# A minibinder against a Rhizoctonia solani ERAP1-like C-terminal domain-containing protein

Target sequence: MFSTLPQYLFVPLVEKLGYDYKDTESPDVHELRTLAISQSAISEDAKQVSHIYVPAHLMTFINPNSVVRELRARFDHFRTSGDESKIPANLRRITYRIAVQYGGEKEYQTVKKIVENPTSPTSKLAAMLAMTHTQDKELIEQTLAYIDTGVKDQDVRSYFNGLASNHTARRRAAEFFQQDYDKLAKRFEGNFSFRYLVQYAFDSFSTEKDAEQFEEFFKDKDVSKFSMAYAQVSVRS

Starting binder: DDDVAFDFDLAFFLFRFFLHQIKSSFDDDDFDDGDGGGSSFDHHHHKPRRYIRLFLLAVRFYLEDLEEKKKK

Predicted complex (target, then binder):
Amino acid sequence: MFSTLPQYLFVPLVEKLGYDYKDTESPDVHELRTLAISQSAISEDAKQVSHIYVPAHLMTFINPNSVVRELRARFDHFRTSGDESKIPANLRRITYRIAVQYGGEKEYQTVKKIVENPTSPTSKLAAMLAMTHTQDKELIEQTLAYIDTGVKDQDVRSYFNGLASNHTARRRAAEFFQQDYDKLAKRFEGNFSFRYLVQYAFDSFSTEKDAEQFEEFFKDKDVSKFSMAYAQVSVRS
Amino acid sequence: DDDVAFDFDLAFFLFRFFLHQIKSSFDDDDFDDGDGGGSSFDHHHHKPRRYIRLFLLAVRFYLEDLEEKKKK
Repeated sequence: MFSTLPQYLFVPLVEKLGYDYKDTESPDVHELRTLAISQSAISEDAKQVSHIYVPAHLMTFINPNSVVRELRARFDHFRTSGDESKIPANLRRITYRIAVQYGGEKEYQTVKKIVENPTSPTSKLAAMLAMTHTQDKELIEQTLAYIDTGVKDQDVRSYFNGLASNHTARRRAAEFFQQDYDKLAKRFEGNFSFRYLVQYAFDSFSTEKDAEQFEEFFKDKDVSKFSMAYAQVSVRS
Repeated sequence: DDDVAFDFDLAFFLFRFFLHQIKSSFDDDDFDDGDGGGSSFDHHHHKPRRYIRLFLLAVRFYLEDLEEKKKK
């Protein structure tokens, strides 16, 4: 409930803090800026209204689209010019995510190229997570196929984690995991991280019908190596 | 009066948001993209205290903004 309207908390902070990071500021100020920008950018589609009163004067000064527009503009500059100096490292993850979420093929291919030719591990991670936030159903299919063809074992959980938070993709990601299960289970045989793939893939499962489908899917499978993750999904549903 | 109601409502929103972040950090410790192979004991103790510091810092900025508006 309280996480559904973070723009009322953080857009005024973004207006005060700006988008630039100074070496003279404390690390806590840097972290608060990053948090405020990220929460403002993510919260744009909040549909659930809490029963908590928001004063009318806050409503007139809040513009959550301004953060999305700024991040998109900074990414567009990078995409067209190659100049990443307008994207602080602290904002790379949220900037790439928003660019892909509100963009299309051009933005998706830009971050995919970064995944394939990264300048740093943090740039690679930001770009991988950004691919998972596309809203284009065809690009979602390409992202799922890429898990089998281009993603290293250590990074597969980042793709399922990102897809779990993508409202457009999360059910299709669960379906893909079930369809691809034998291949993924063999690929991750003896790999303890497989339990995270189960947790993320079924993150969207929340109903009694979902729980029945989940238990039916695993009915003839050995779940002993991820029994805690299995139990967590089964109880949540 | 409106200023007082604003302060309580805003502080309440901030408190609930940061409490939720602290709870979430305990539940998701295994996915920590910044830190790599450091001591896990030290990492677990630092996350909740960091969110408390960020909460207090956010409250400070909101109070400073309120003070500036009162002077105008």

All structures and changes in binding were predicted, not measured.

## The helical faces

Step 1 was Y62->H in the binder's second helix, where tyrosine had packed on target P12 and L13 and hydrogen-bonded to the backbone of L9. Predicted binding was judged better than the starting design's, and the substitution was kept. Histidine made the same contacts, which left the gain unexplained, though a smaller polar ring may have fitted more comfortably.

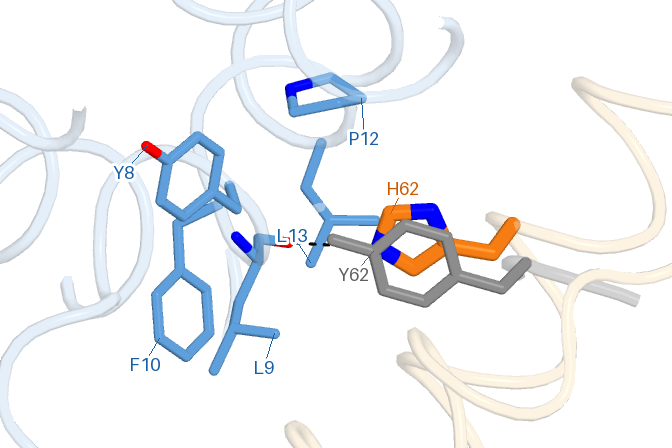
Y62->H near target L9, P12 and L13, with the old side chain gray, the new one orange and target residues blue. Here and below, any dashes link polar atoms that lie close in one sampled model; some don't hold up in repeat predictions, and the text doesn't count them.

Step 2 combined D30->T, L54->A and L57->N. Loop residue D30 had grazed target Y196, while both leucines had rested on target D28 and L32, with L54 also reaching E31 and L57 reaching V29. Binding probably deteriorated sharply, and the variant was dropped. No reliable bound arrangement emerged. Losing two greasy side chains was a plausible cause, though neither was tested alone here.

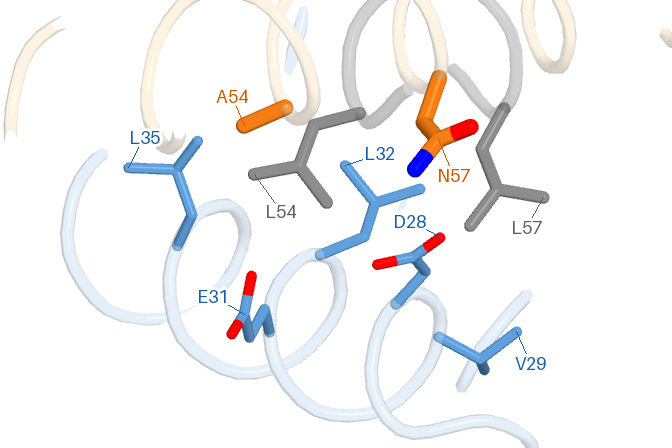
L57->N and L54->A near target D28, V29, E31 and L32.

Step 3 brought L14->F, F31->D and D35->G. Binder L14 had touched target L9 and F10, F31 had lain against target R157, and D35 had lacked a steady partner. Predicted binding strength shrank, so these were discarded. F14 additionally reached target L13, D31 traded its packing for a hydrogen bond to target Y200, and G35 stayed unengaged. Crowding or a looser loop might have outweighed the new contacts.

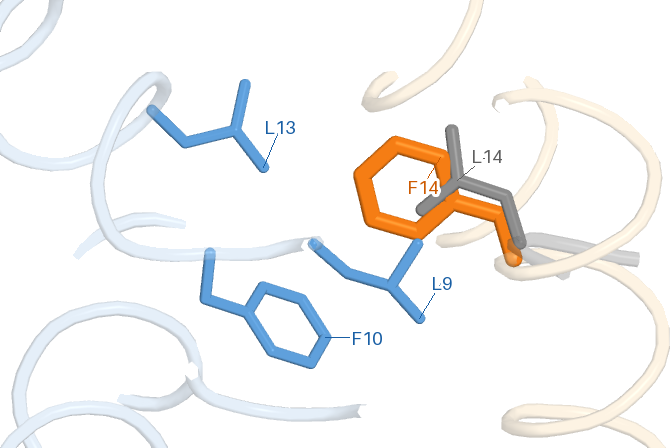
L14->F near target L9, F10 and L13.

Step 4 joined L10->F, R50->L and A58->L. Binder L10 had touched target L9, R50 had formed a salt bridge with target E31, and A58 had sat against target L32. Predicted affinity showed a steep decline from the best design so far, and the set was rejected. The binder could not be placed with confidence, perhaps because of extra bulk at position 10 or 58.

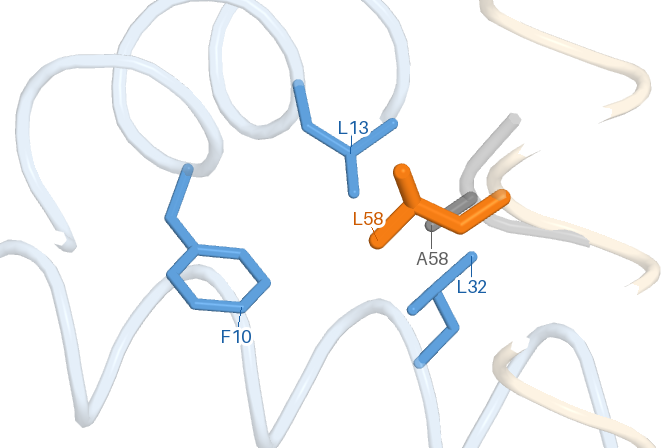
A58->L near target F10, L13 and L32.

## The connecting loop and flanking helices

Step 5, D32->P, replaced a binder loop residue with no lasting target contact. The model indicated essentially unaltered binding, and aspartate stayed. Proline found no partner either, so restricting the backbone here apparently mattered little.

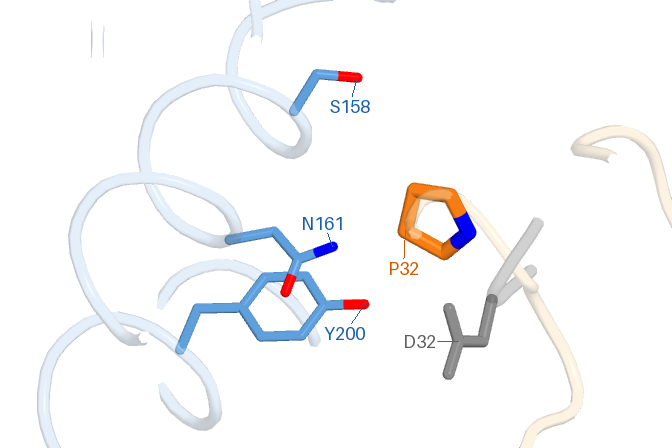
D32->P near target S158, N161 and Y200.

Step 6 grouped L14->M, G36->A and A58->E. Binder L14 had packed on target L9 and F10, and A58 on target L32, while G36 had made no steady contact. Predicted binding was judged far worse than that of the best design so far, and none was kept. No dependable complex was obtained. Like leucine earlier, glutamate may have been too large for position 58, and it put charge beside a nonpolar residue, but the other substitutions could have contributed.

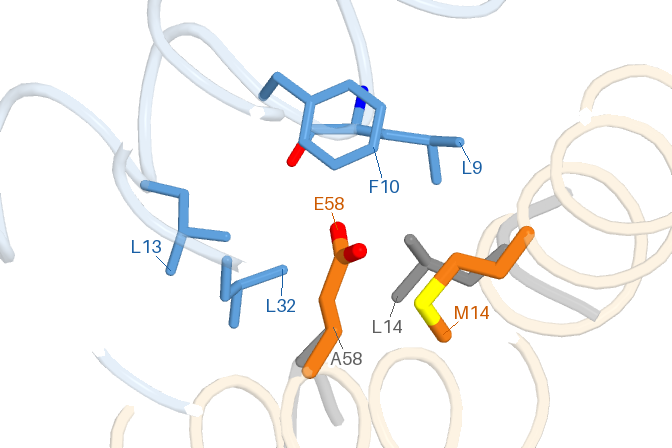
A58->E and L14->M near target L9, F10, L13 and L32.

Step 7 was L10->V, shortening a binder side chain that had leaned on target L9. Binding probably remained much the same, and leucine was retained. Valine touched target Y8 instead, so one nonpolar contact seemed to stand in for another.

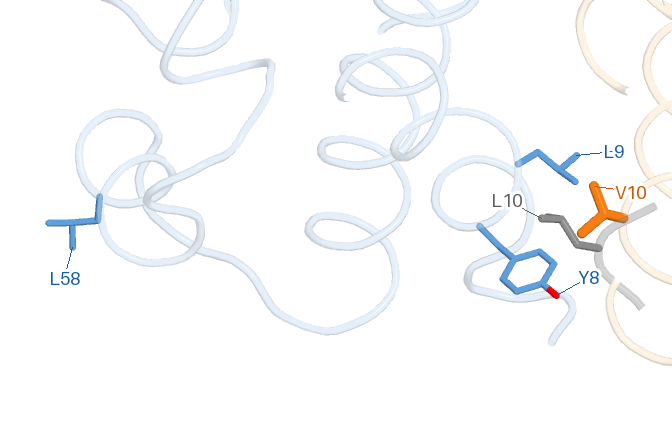
L10->V near target Y8, L9 and L58.

Step 8, G34->E, altered a loop glycine that had only brushed target R93. The expected strength of binding held roughly level, and the substitution was left behind. Despite its opposite charge, glutamate formed no stable contact with the arginine, possibly because the loop was mobile.

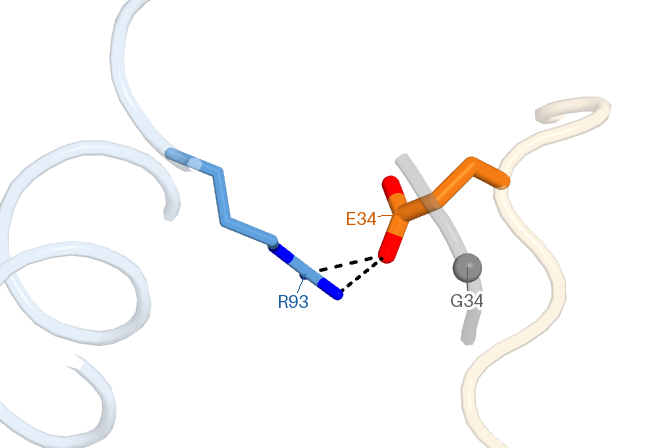
G34->E near target R93.

Step 9 was F31->N, removing the loop ring that had packed on target R157. Predicted affinity showed no real departure from the best design so far, so F31 remained. The binder shifted, and asparagine only skimmed target R157 and Y196. The ring appeared dispensable, suggesting that its loss alone did not explain step 3.

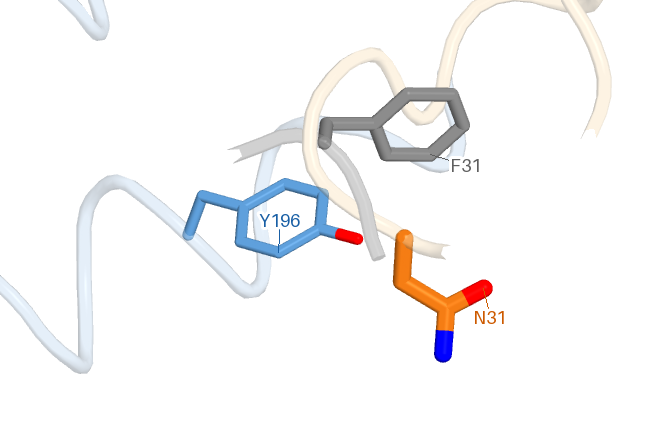
F31->N near target Y196, with the old binder laid onto the new pose.

Step 10, L57->F, enlarged the binder residue lying on target D28, V29 and L32. The model indicated severely impaired binding, and leucine stayed. No trustworthy placement was found. With step 2, this suggested that the site needed leucine's size and shape, and that hydrophobicity alone was insufficient.

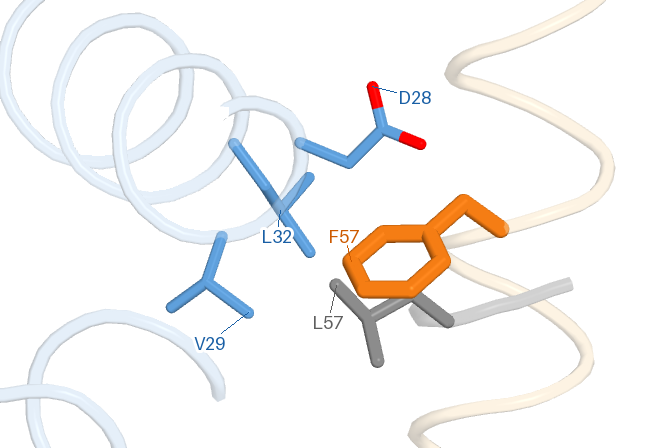
L57->F near target D28, V29 and L32.

## The rim and centre of the interface

Step 11 introduced D9->Q, H46->E and D65->W. Binder D9 had packed on target P55, H46 had lacked a steady contact, and D65 had grazed target K16. Against the best design so far, predicted binding was judged better, and all three were carried forward. In a shifted pose, W65 packed on target P12, F61 and I62 and hydrogen-bonded to E15. Q9 met target I52 and Y53, bonding to the latter's backbone, while E46 stayed free. Binder F6 also gained target V54 and P55, and binder L66 gained target L58. Tryptophan's broad ring and NH donor plausibly suited this mixed nonpolar and acidic patch, although its share was not isolated.

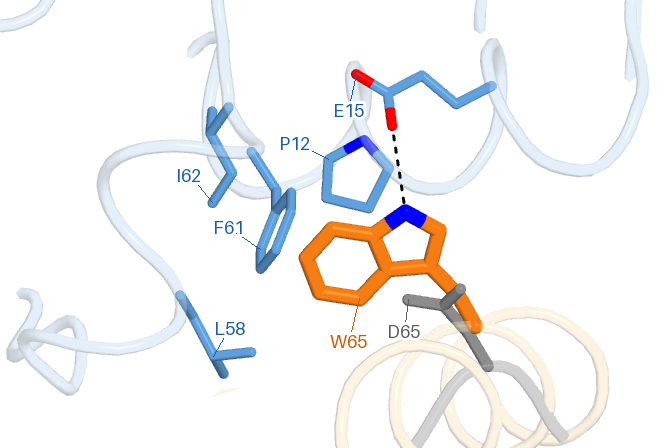
D65->W near target P12, E15, L58, F61 and I62.

Step 12 combined F17->Y, F18->S and E68->V. Binder F17 had covered target F10, L35 and Q39, F18 had touched L35, and E68 had formed a salt bridge with target K16. Binding probably deteriorated greatly, and the variant was abandoned. The binder moved: Y17 went to target F2, S18 met F10 and Q39, and V68 had no steady partner. Binder L14 picked up target L5 and binder F15 reached F10 and L35, but binder F6 lost target V54, P55 and L58. Adding polarity at the hydrophobic centre while removing a charge pair may have unseated the helix.

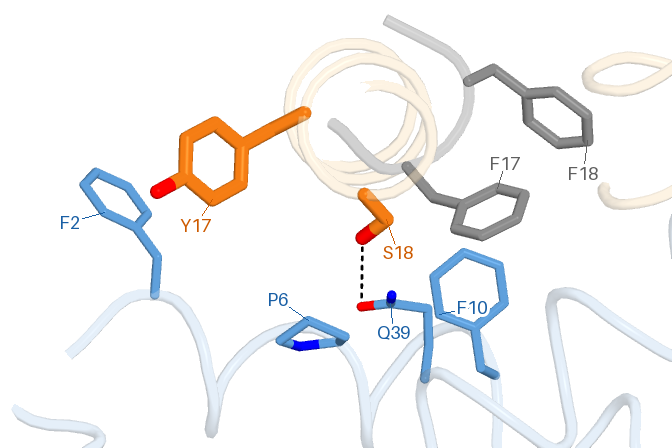
F17->Y and F18->S near target F2, P6, F10 and Q39, with the old binder laid onto the new pose.

Step 13 comprised L14->K, F17->M and L57->Q. Binder L14 had touched target F10, F17 had covered F10, L35 and Q39, and L57 had lain on target D28, V29 and L32. Predicted binding strength fell steeply, and these were dropped. The complex could not be modelled confidently. Charge at 14, a missing ring at 17 or polarity at 57 could each have disrupted nonpolar packing.

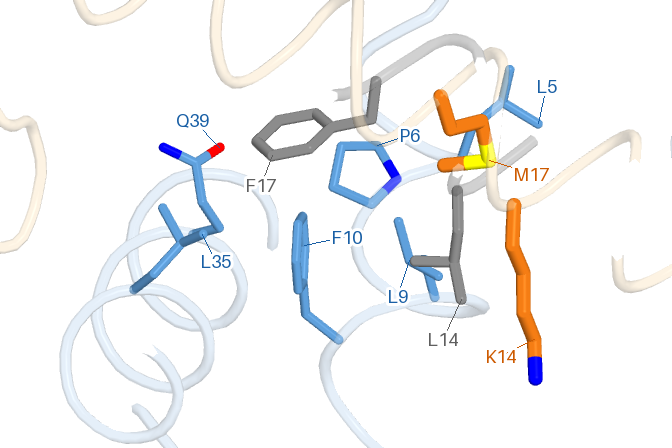
F17->M and L14->K near target L9, F10, L35 and Q39.

Step 14 was R50->M, replacing the binder arginine that had packed on target E31 and formed a salt bridge with it. Predicted affinity improved over the best design so far, and methionine was adopted. It preserved only the packing, while binder L57 lost target V29 and L32, and binder F61 lost V29. These contacts did not explain the gain, but the salt bridge seemed unnecessary, so its loss was an unlikely cause in step 4.

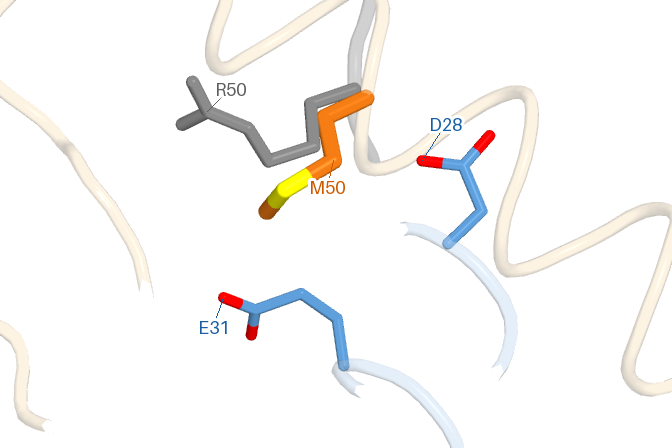
R50->M near target D28 and E31.

## Along the first helix

Step 15 brought D2->E, D7->F and K72->Q. Binder D2 had touched target P55, D7 had lacked a steady partner, and K72 had packed on target F61. The model indicated improved binding, and all three were kept. E2 held P55 and added a hydrogen bond to target Y53, F7 remained unengaged, and Q72 only brushed target F61. Binder W65 also gained target L58. Glutamate's longer reach may have helped, though it was not tested separately.

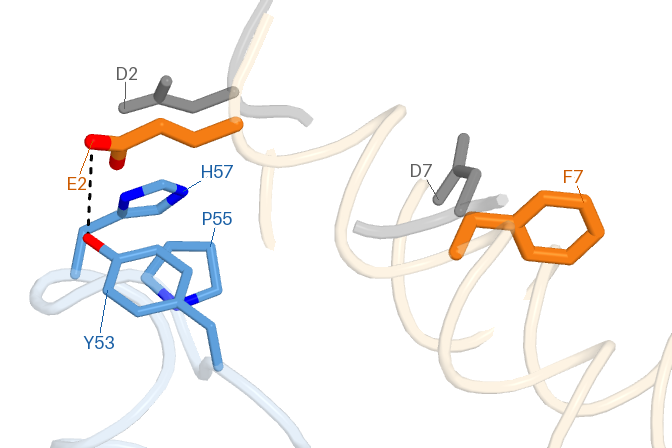
D2->E and D7->F near target Y53, P55 and H57.

Step 16, F6->Y, added a hydroxyl to the binder ring resting on target I52, V54, P55 and L58. Predicted binding was judged equivalent to that of the best design so far, and phenylalanine stayed. Tyrosine kept all but I52, and binder F31 gained target Y196. Either ring seemed able to cover this patch.

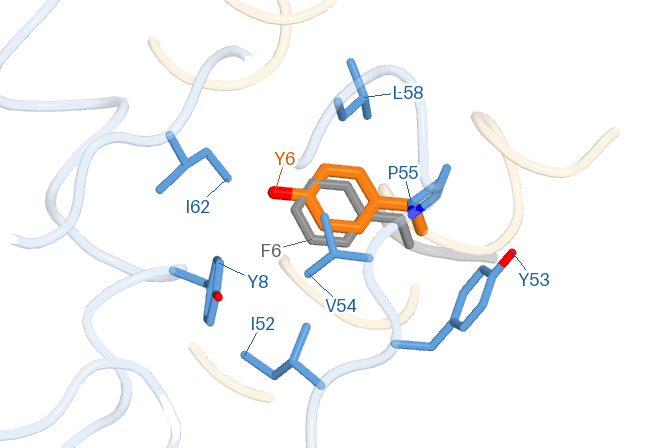
F6->Y near target I52, V54, P55 and L58.

Step 17 was F13->A, trimming a binder residue that had packed on target L9 and I52. Binding probably persisted about unchanged, and the substitution was not adopted. Alanine still touched L9 but lost I52, suggesting that the ring contributed little.

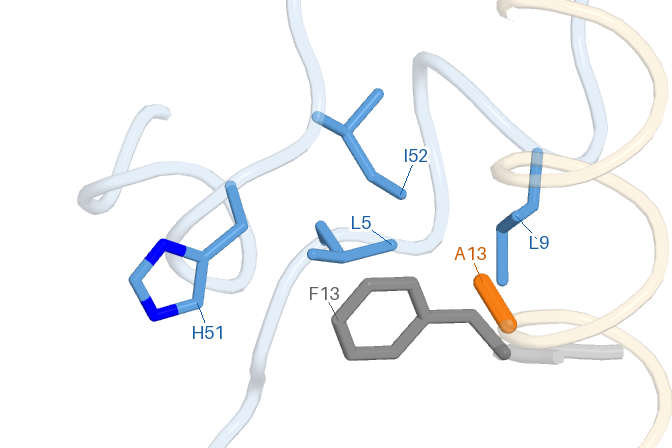
F13->A near target L5, L9, H51 and I52.

## The whole interface

The best design came from step 15 and was predicted to bind far better than the start. It carried D2->E, D7->F, D9->Q, H46->E, R50->M, Y62->H, D65->W and K72->Q.

Final binder: DEDVAFFFQLAFFLFRFFLHQIKSSFDDDDFDDGDGGGSSFDHHHEKPRMYIRLFLLAVRFHLEWLEEKKKQ

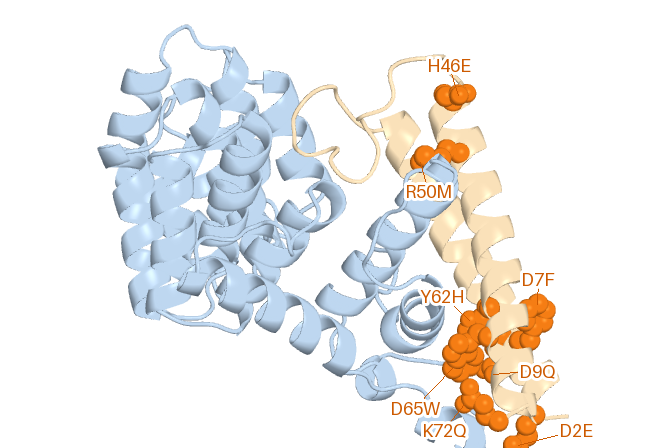
The final complex, with the target pale blue, the binder pale orange and side chains that differ from the start as orange spheres.

The predictions favored a nonpolar centre: binder L14, F17 and F18 over target L9, F10 and L35, and binder L54, L57, A58 and F61 along target D28, E31, L32 and L17. Only L57's importance was isolated. Around that centre, they favored histidine at binder position 62 beside target P12 and L13, and methionine at 50 beside E31. Tryptophan at 65, spanning target P12, E15, L58, F61 and I62, and hydrogen-bonding side chains at 2 and 9, facing target Y53, arrived in favorable combinations.

Binder position 6 accepted either aromatic tried, 10 and 13 tolerated smaller residues, and single changes at loop positions 31, 32 and 34 were neutral. The predictions argued against an aromatic at 57 and, less certainly, against enlarging A58, stripping the central leucines and rings, or making them polar.